Target, UDP-4-amino-4,6-dideoxy-N-acetyl-beta-L-altrosamine N-acetyltransferase from Campylobacter coli: MIKLKNFTELNSQEIELIFKWRNHPDINQFMKTKYIDFEEHLRFLKKLHQDSSKKYFLVFQDEQIIGVIDFVNITTKSCEFGLYAKPNLKGVGQILMNEIIKYAFENLKVNHFTIYDEDKDFYHICLKQSDCKALPS

Starting binder, a nanobody numbered sequentially along its chain: EVKLVESGGGLVQPGGSLRLSCAASGSGFFLPIMGWYRQTPGKQRDLVADIIFELQTKYGDSVKGRFTISRDNTKNTVYLQMNSLKPEDTAVYYCYGRPVGGKRYWGQGTQVTVSS

The site combined a hydrophobic patch, including target F81, M97, I101 and I125, with an acidic stretch at target D117 and E118. The binder's CDR1 and CDR2 loops covered much of the patch, while CDR3 reached the acids. Target F30 met both CDR1 and CDR3.

All structures were computer models, and all outcomes were predictions rather than measurements. Each trial was compared with the reference, the best design up to that point. Residues below belong to the binder unless marked as the target's.

## Trial 1: CDR1 and CDR3

F29N+F30Y+K103F+R104I underperformed the starting design in silico. F29 had rested on target F30, and the binder's own F30 on target G93 and M97. K103 had only grazed target E118, whereas R104 had formed salt bridges with target D117 and E118. The variant could not be placed reliably, but losing positive charge beside acids and adding polarity to CDR1 were both plausible costs.

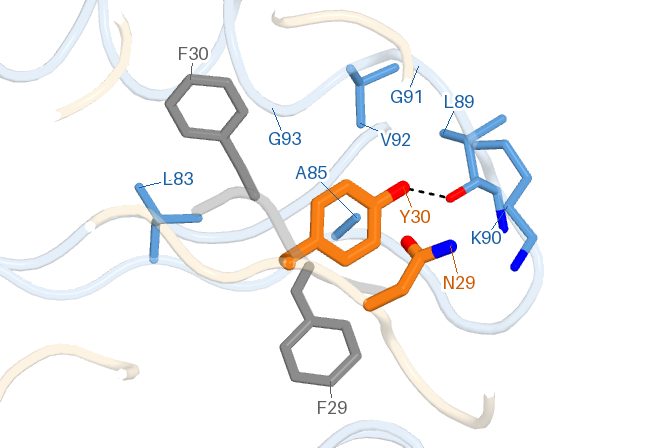
F30Y and F29N near target L83, A85 and G93, with old side chains gray, new ones orange and target residues blue. In every panel, a dashed line is a polar contact in that particular model; a bond that most other predictions lack is treated as absent in the text.

## Trial 2: Positions 28 and 55

G28D+L55F was predicted to destabilize the complex. G28 in CDR1 had barely reached the target, while L55 in CDR2 had lain against target I101 and I125. No dependable model emerged. Phenylalanine may have been too bulky there, or aspartate may have restricted a flexible loop.

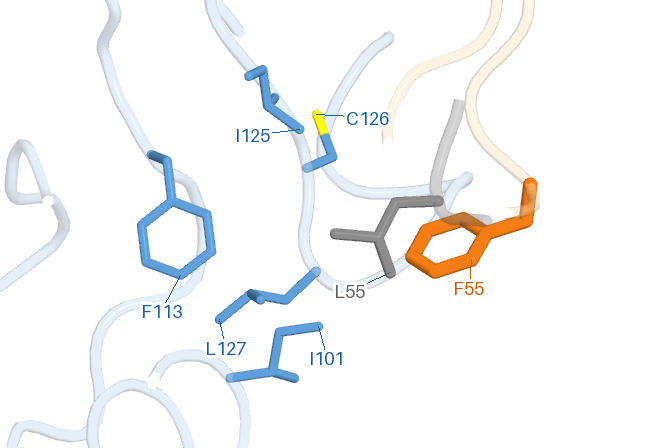
L55F, laid onto the reference pose, beside target I101, F113 and I125.

## Trial 3: Positions 98 and 102

R98Q+G102A ranked about level with the reference. In CDR3, glutamine kept arginine's hydrogen bond to the backbone of target Y116, a bond that needs a donor but no charge. Packing on target D117 disappeared, as did the backbone bond from R104 to target E118. A102, like the glycine, hardly touched the target.

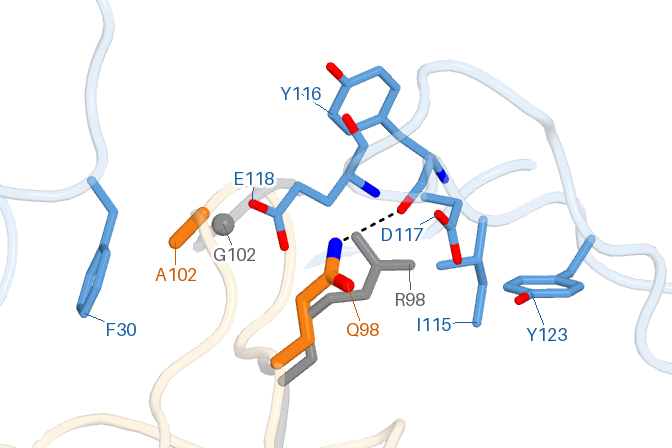
R98Q and G102A with target F30, Y116, D117 and E118.

## Trial 4: Phenylalanines 30 and 53

F30L+F53I was computed to be roughly neutral. L30 retained target G93 and M97 and added target L83. In CDR2, I53 kept target M97 and I101, exchanging target Q94 for F81 and F113, while E54 gained a hydrogen bond to target Q94. Branched hydrophobic side chains apparently could stand in for these rings.

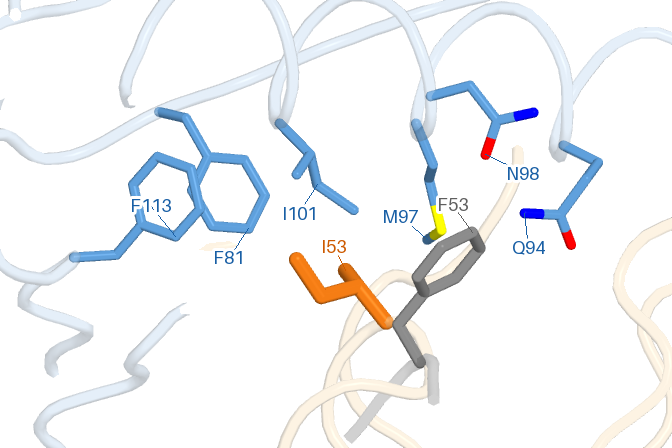
F53I among target F81, Q94, M97, I101 and F113.

## Trial 5: CDR1 and CDR2

F29I+F30S+I52F+F53D ranked far worse. All the replaced residues had packed against the target, with I52 on target I125 and F53 on target Q94, M97 and I101. The new arrangement was uncertain. Serine offers little nonpolar surface and aspartate is costly to bury, so the hydrophobic patch probably lost suitable partners.

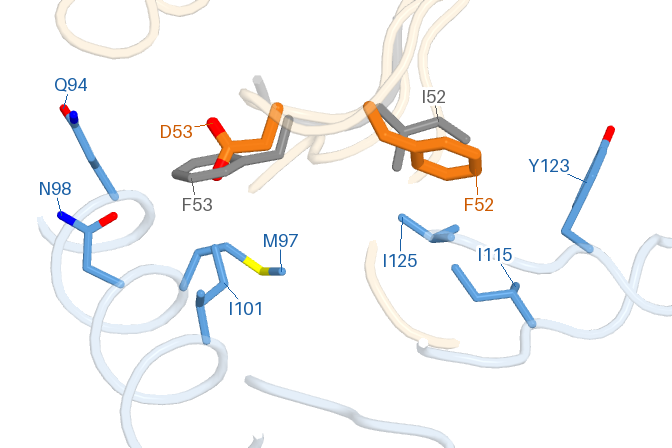
F53D and I52F, laid onto the reference pose, near target M97, I101 and I125.

## Trial 6: The end of CDR3

R104N+Y105S was predicted to weaken binding. It removed the charge that paired with target D117 and E118 and the ring that lay on target F30. Short, neutral side chains seemed ill suited to either role, though no reliable pose was available to show this.

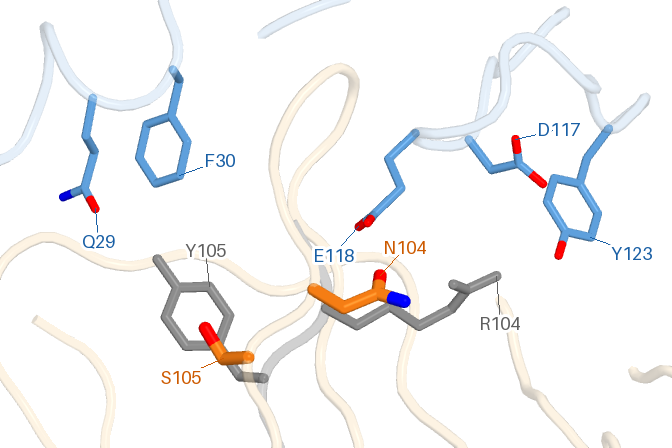
R104N and Y105S near target F30, D117 and E118.

## Trial 7: Positions 29 and 98

F29S+R98Q left the ranking essentially unchanged. S29 gave up the packing on target F30 and found no lasting partner. Q98 preserved both the bond to the target Y116 backbone and the packing on target D117. The ring at position 29 therefore appeared dispensable in this setting.

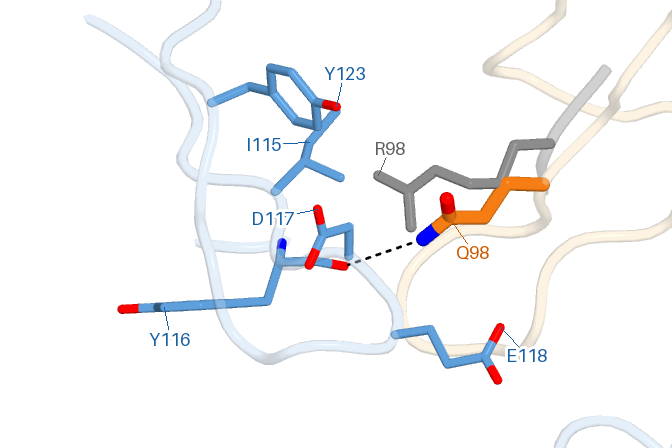
R98Q beside target Y116 and D117.

## Trial 8: Positions 102 and 105

G102I+Y105F performed much like the reference in silico. I102 merely brushed target E118, as glycine had. F105 still packed on target F30, suggesting that the tyrosine hydroxyl mattered little. Contacts gained elsewhere, including P32 on target F81, brought no net advantage.

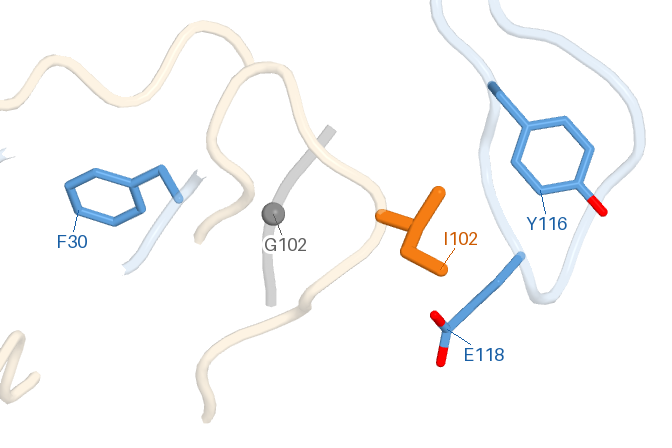
G102I near target F30, Y116 and E118.

## Trial 9: Positions 32 and 58

P32L+K58R was predicted to stabilize the complex and became the reference. P32 in CDR1 had made no steady contact, but leucine reached target F81, M97 and I115. K58 in CDR2 had scarcely met target Y123, whereas arginine hydrogen-bonded to it and packed against it and target S137, despite the nearby positive charge of target K120.

F53 also gained target N98 and V100 gained target L83, while R104 lost its backbone bond to target E118. Fuller coverage of the patch and the new grip on the tyrosine could both have contributed.

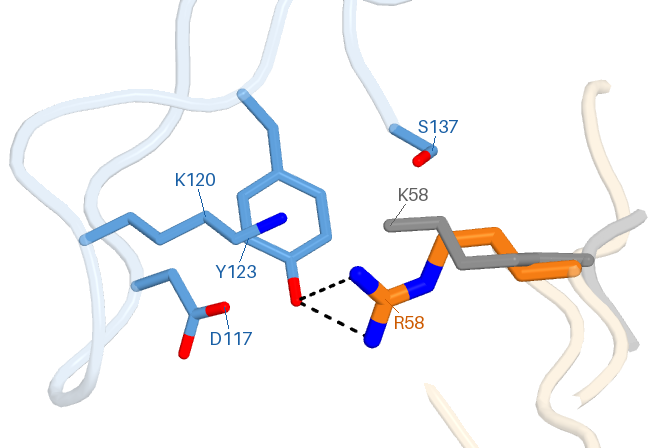
K58R with target D117, K120, Y123 and S137.

## Trial 10: Positions 32 and 56

L32F+Q56E was computed to be unfavorable. F32 kept leucine's partners and added target I125. In CDR2, E56 turned a glancing contact into packing on target I125 and a hydrogen bond to the target C126 backbone. F53 lost target N98. The contacts did not readily explain the decline, although the larger ring may have crowded the interface.

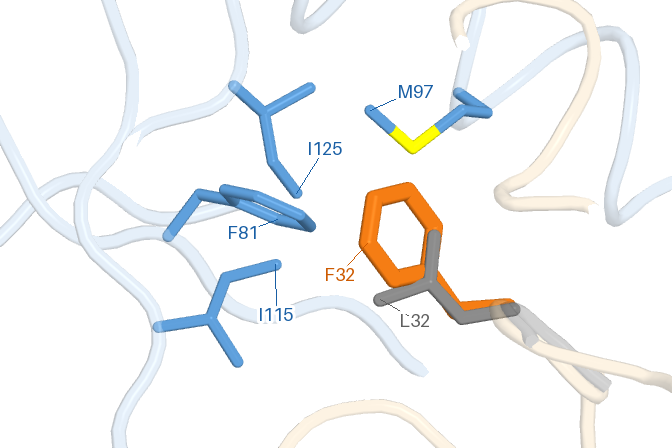
L32F among target F81, M97, I115 and I125.

## Trial 11: Positions 29, 30, 32 and 52

F29Y+F30W+L32F+I52D underperformed by a wide margin in silico. F30 and L32 had covered target F81, L83 and M97 between them, and I52 had rested on target Y123 and I125. The variant had no trustworthy placement. Enlarging neighboring CDR1 side chains could have overfilled the patch, and aspartate brought charge to a nonpolar contact.

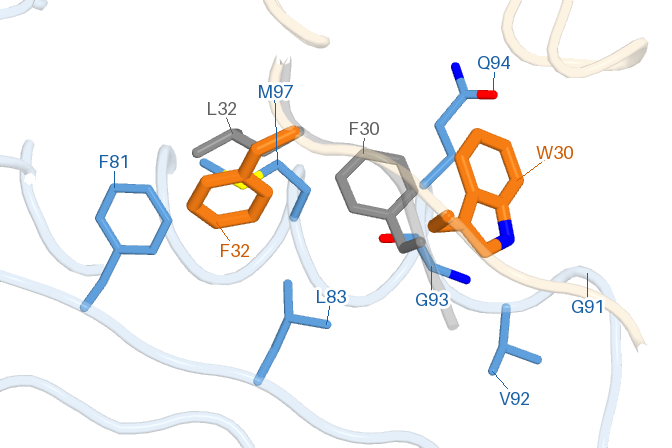
F30W and L32F, laid onto the reference pose, near target F81, L83, G93 and M97.

## Trial 12: Positions 27, 32, 33 and 52

S27H+L32Y+I33V+I52L was predicted to destabilize the complex greatly. S27 and I33 in CDR1 had contributed little direct contact, which directed suspicion toward the packed positions. Tyrosine brought bulk and a hydroxyl toward target F81, M97 and I115, and leucine altered the shape facing target Y123 and I125. With the pose unresolved, these explanations remained tentative.

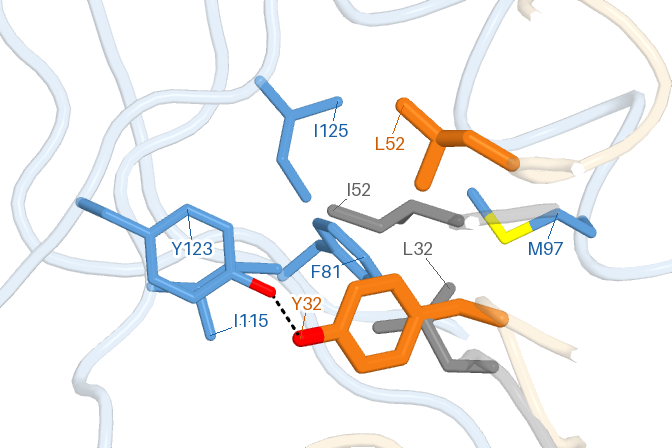
L32Y and I52L near target F81, M97, I115, Y123 and I125.

## Trial 13: Positions 56 and 98

Q56E+R98K made no appreciable difference to the ranking. E56 again packed on target I125 and bonded to the target C126 backbone. K98 maintained the bond to the target Y116 backbone and packed on target D117, while R104 gained a hydrogen bond to target Y123. Tolerance of Q56E here pointed to L32F as the likelier liability in trial 10.

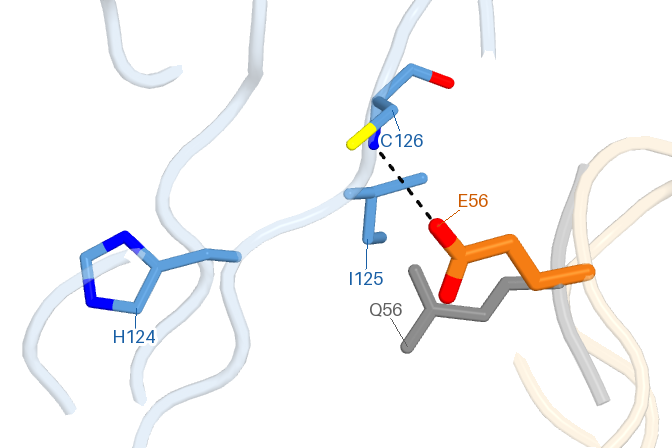
Q56E beside target H124, I125 and C126.

## Trial 14: CDR2 and position 100

I52L+L55K+R58Y+V100F was computed to be strongly unfavorable, and its geometry could not be established. Lysine put a charge where L55 had met target I101, F113 and I125. The changes also removed the arginine bonded to target Y123, reshaped position 52, and enlarged the CDR3 valine that fitted against target F81 and L83. Any of these could have been costly.

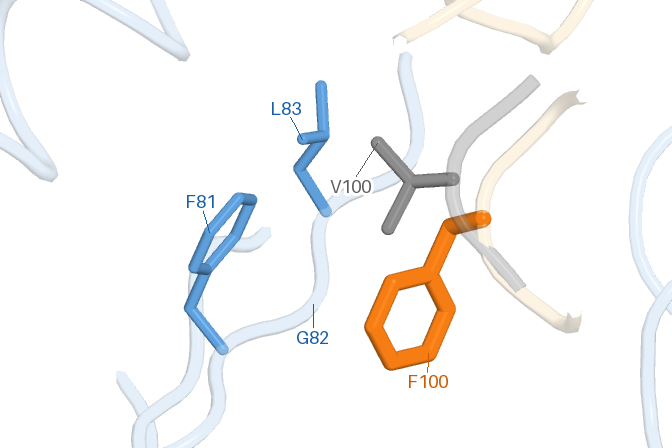
V100F near target F81, G82 and L83.

## Trial 15: Positions 53 and 54

F53M+E54M ranked worse. M53 held target M97 and I101 but lost target Q94 and N98, and M54 made no steady contact where glutamate had skimmed target Q94. Packing also thinned at F29, L32 and L55, although framework N73 gained a hydrogen bond to target Q94. Flexible methionine may have supported the surrounding fit less well than a ring or branched side chain.

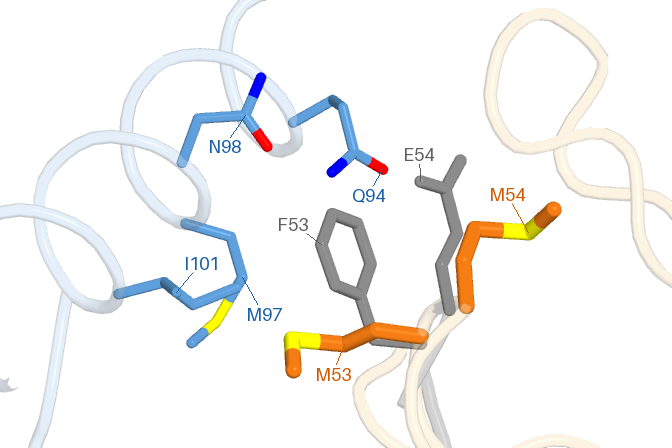
F53M and E54M with target Q94, M97, N98 and I101.

## Trial 16: All three loops

F29L+F53H+L55V+R104H was predicted to weaken binding. L29 lost target F30. H53 hydrogen-bonded to target N98 but left target I101, and the shorter V55 barely reached target I101 and I125. H104 packed on target D117 without the salt bridges that arginine had been making to target D117 and D119. New polar contacts apparently could not repay the lost packing and charge pairing.

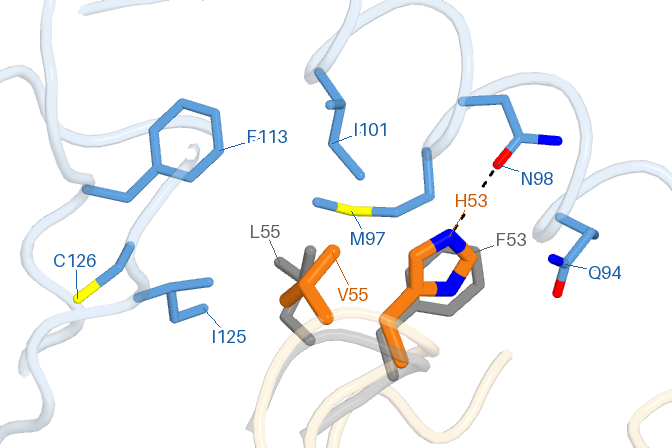
F53H and L55V near target M97, N98, I101 and I125.

## Trial 17: Glycines 28 and 101

G28V+G101R outperformed the reference in silico and replaced it. Both glycines had been marginal to the interface, and V28 made no steady contact. R101, however, extended from CDR3 to form a salt bridge with target D70 and a hydrogen bond to the target F81 backbone. Its reach and charge offered the likelier explanation, though an effect of valine on loop shape was not excluded.

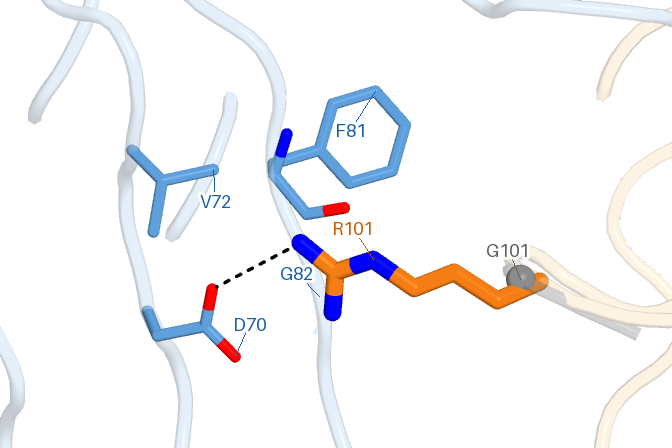
G101R with target D70, V72, F81 and G82.

## Trial 18: Positions 29, 56, 98 and 102

F29Y+Q56E+R98Q+G102R was predicted to strengthen binding and became the reference. Y29 kept target F30 and spread onto target L83, Y84 and A85. E56, replacing a barely engaged glutamine, packed on and hydrogen-bonded to target Y123. Q98 added a bond to the target E118 backbone alongside that to target Y116. Where glycine had lacked a partner, R102 packed on target F30 and M31 and bonded to the target F30 backbone.

Elsewhere, R58 gained a salt bridge with target D117, framework Y37 bonded to target D119, and I52 reached target I115, while V100 lost target L83. Because Q56E and R98Q had appeared in neutral trials, Y29 and R102 were plausible contributors, but neither was tested alone.

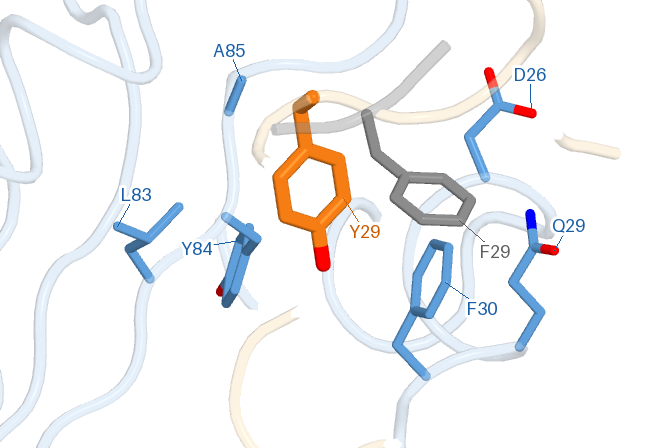
F29Y with target F30, L83, Y84 and A85.

## The resulting design

The best design carried G28V+F29Y+P32L+Q56E+K58R+R98Q+G101R+G102R. It ranked far better than the start, and its interface was modeled with confidence.

Final sequence: EVKLVESGGGLVQPGGSLRLSCAASGSVYFLLIMGWYRQTPGKQRDLVADIIFELETRYGDSVKGRFTISRDNTKNTVYLQMNSLKPEDTAVYYCYGQPVRRKRYWGQGTQVTVSS

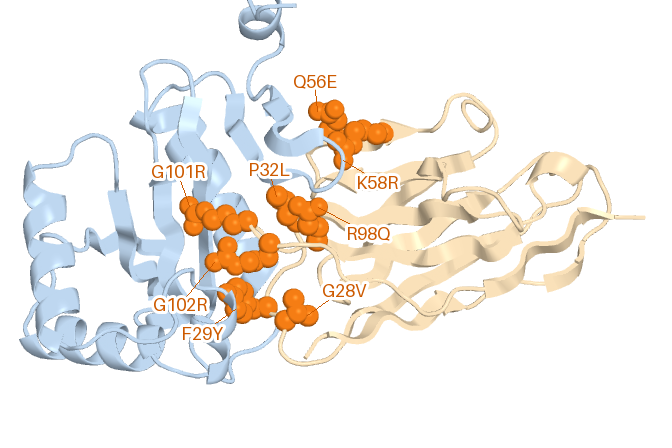
The final complex, with the target pale blue, the binder pale orange and side chains that differ from the start as orange spheres.

The predictions favored well-fitted hydrophobic side chains over the patch around target F81, L83, M97, I101, I115 and I125. These were F30, L32, I52, F53, L55 and V100, with leucine at 30 and isoleucine at 53 tolerated together. Tyrosine at 29 extended the covered surface.

Around the patch, the models favored long side chains with specific partners: R101 for target D70, R104 for target D117 and D119, R58 for target D117 and Y123, and R102 for target F30 and M31. Position 98 accepted arginine, lysine or glutamine as a donor to the target backbone, and position 56 accepted glutamine or glutamate.

The combinations to avoid, by these predictions, put charge on the hydrophobic patch at 52, 53 or 55, placed an aromatic ring at 32, or removed the arginine at 104. Each of these was seen only alongside other changes, so its individual cost remained an inference.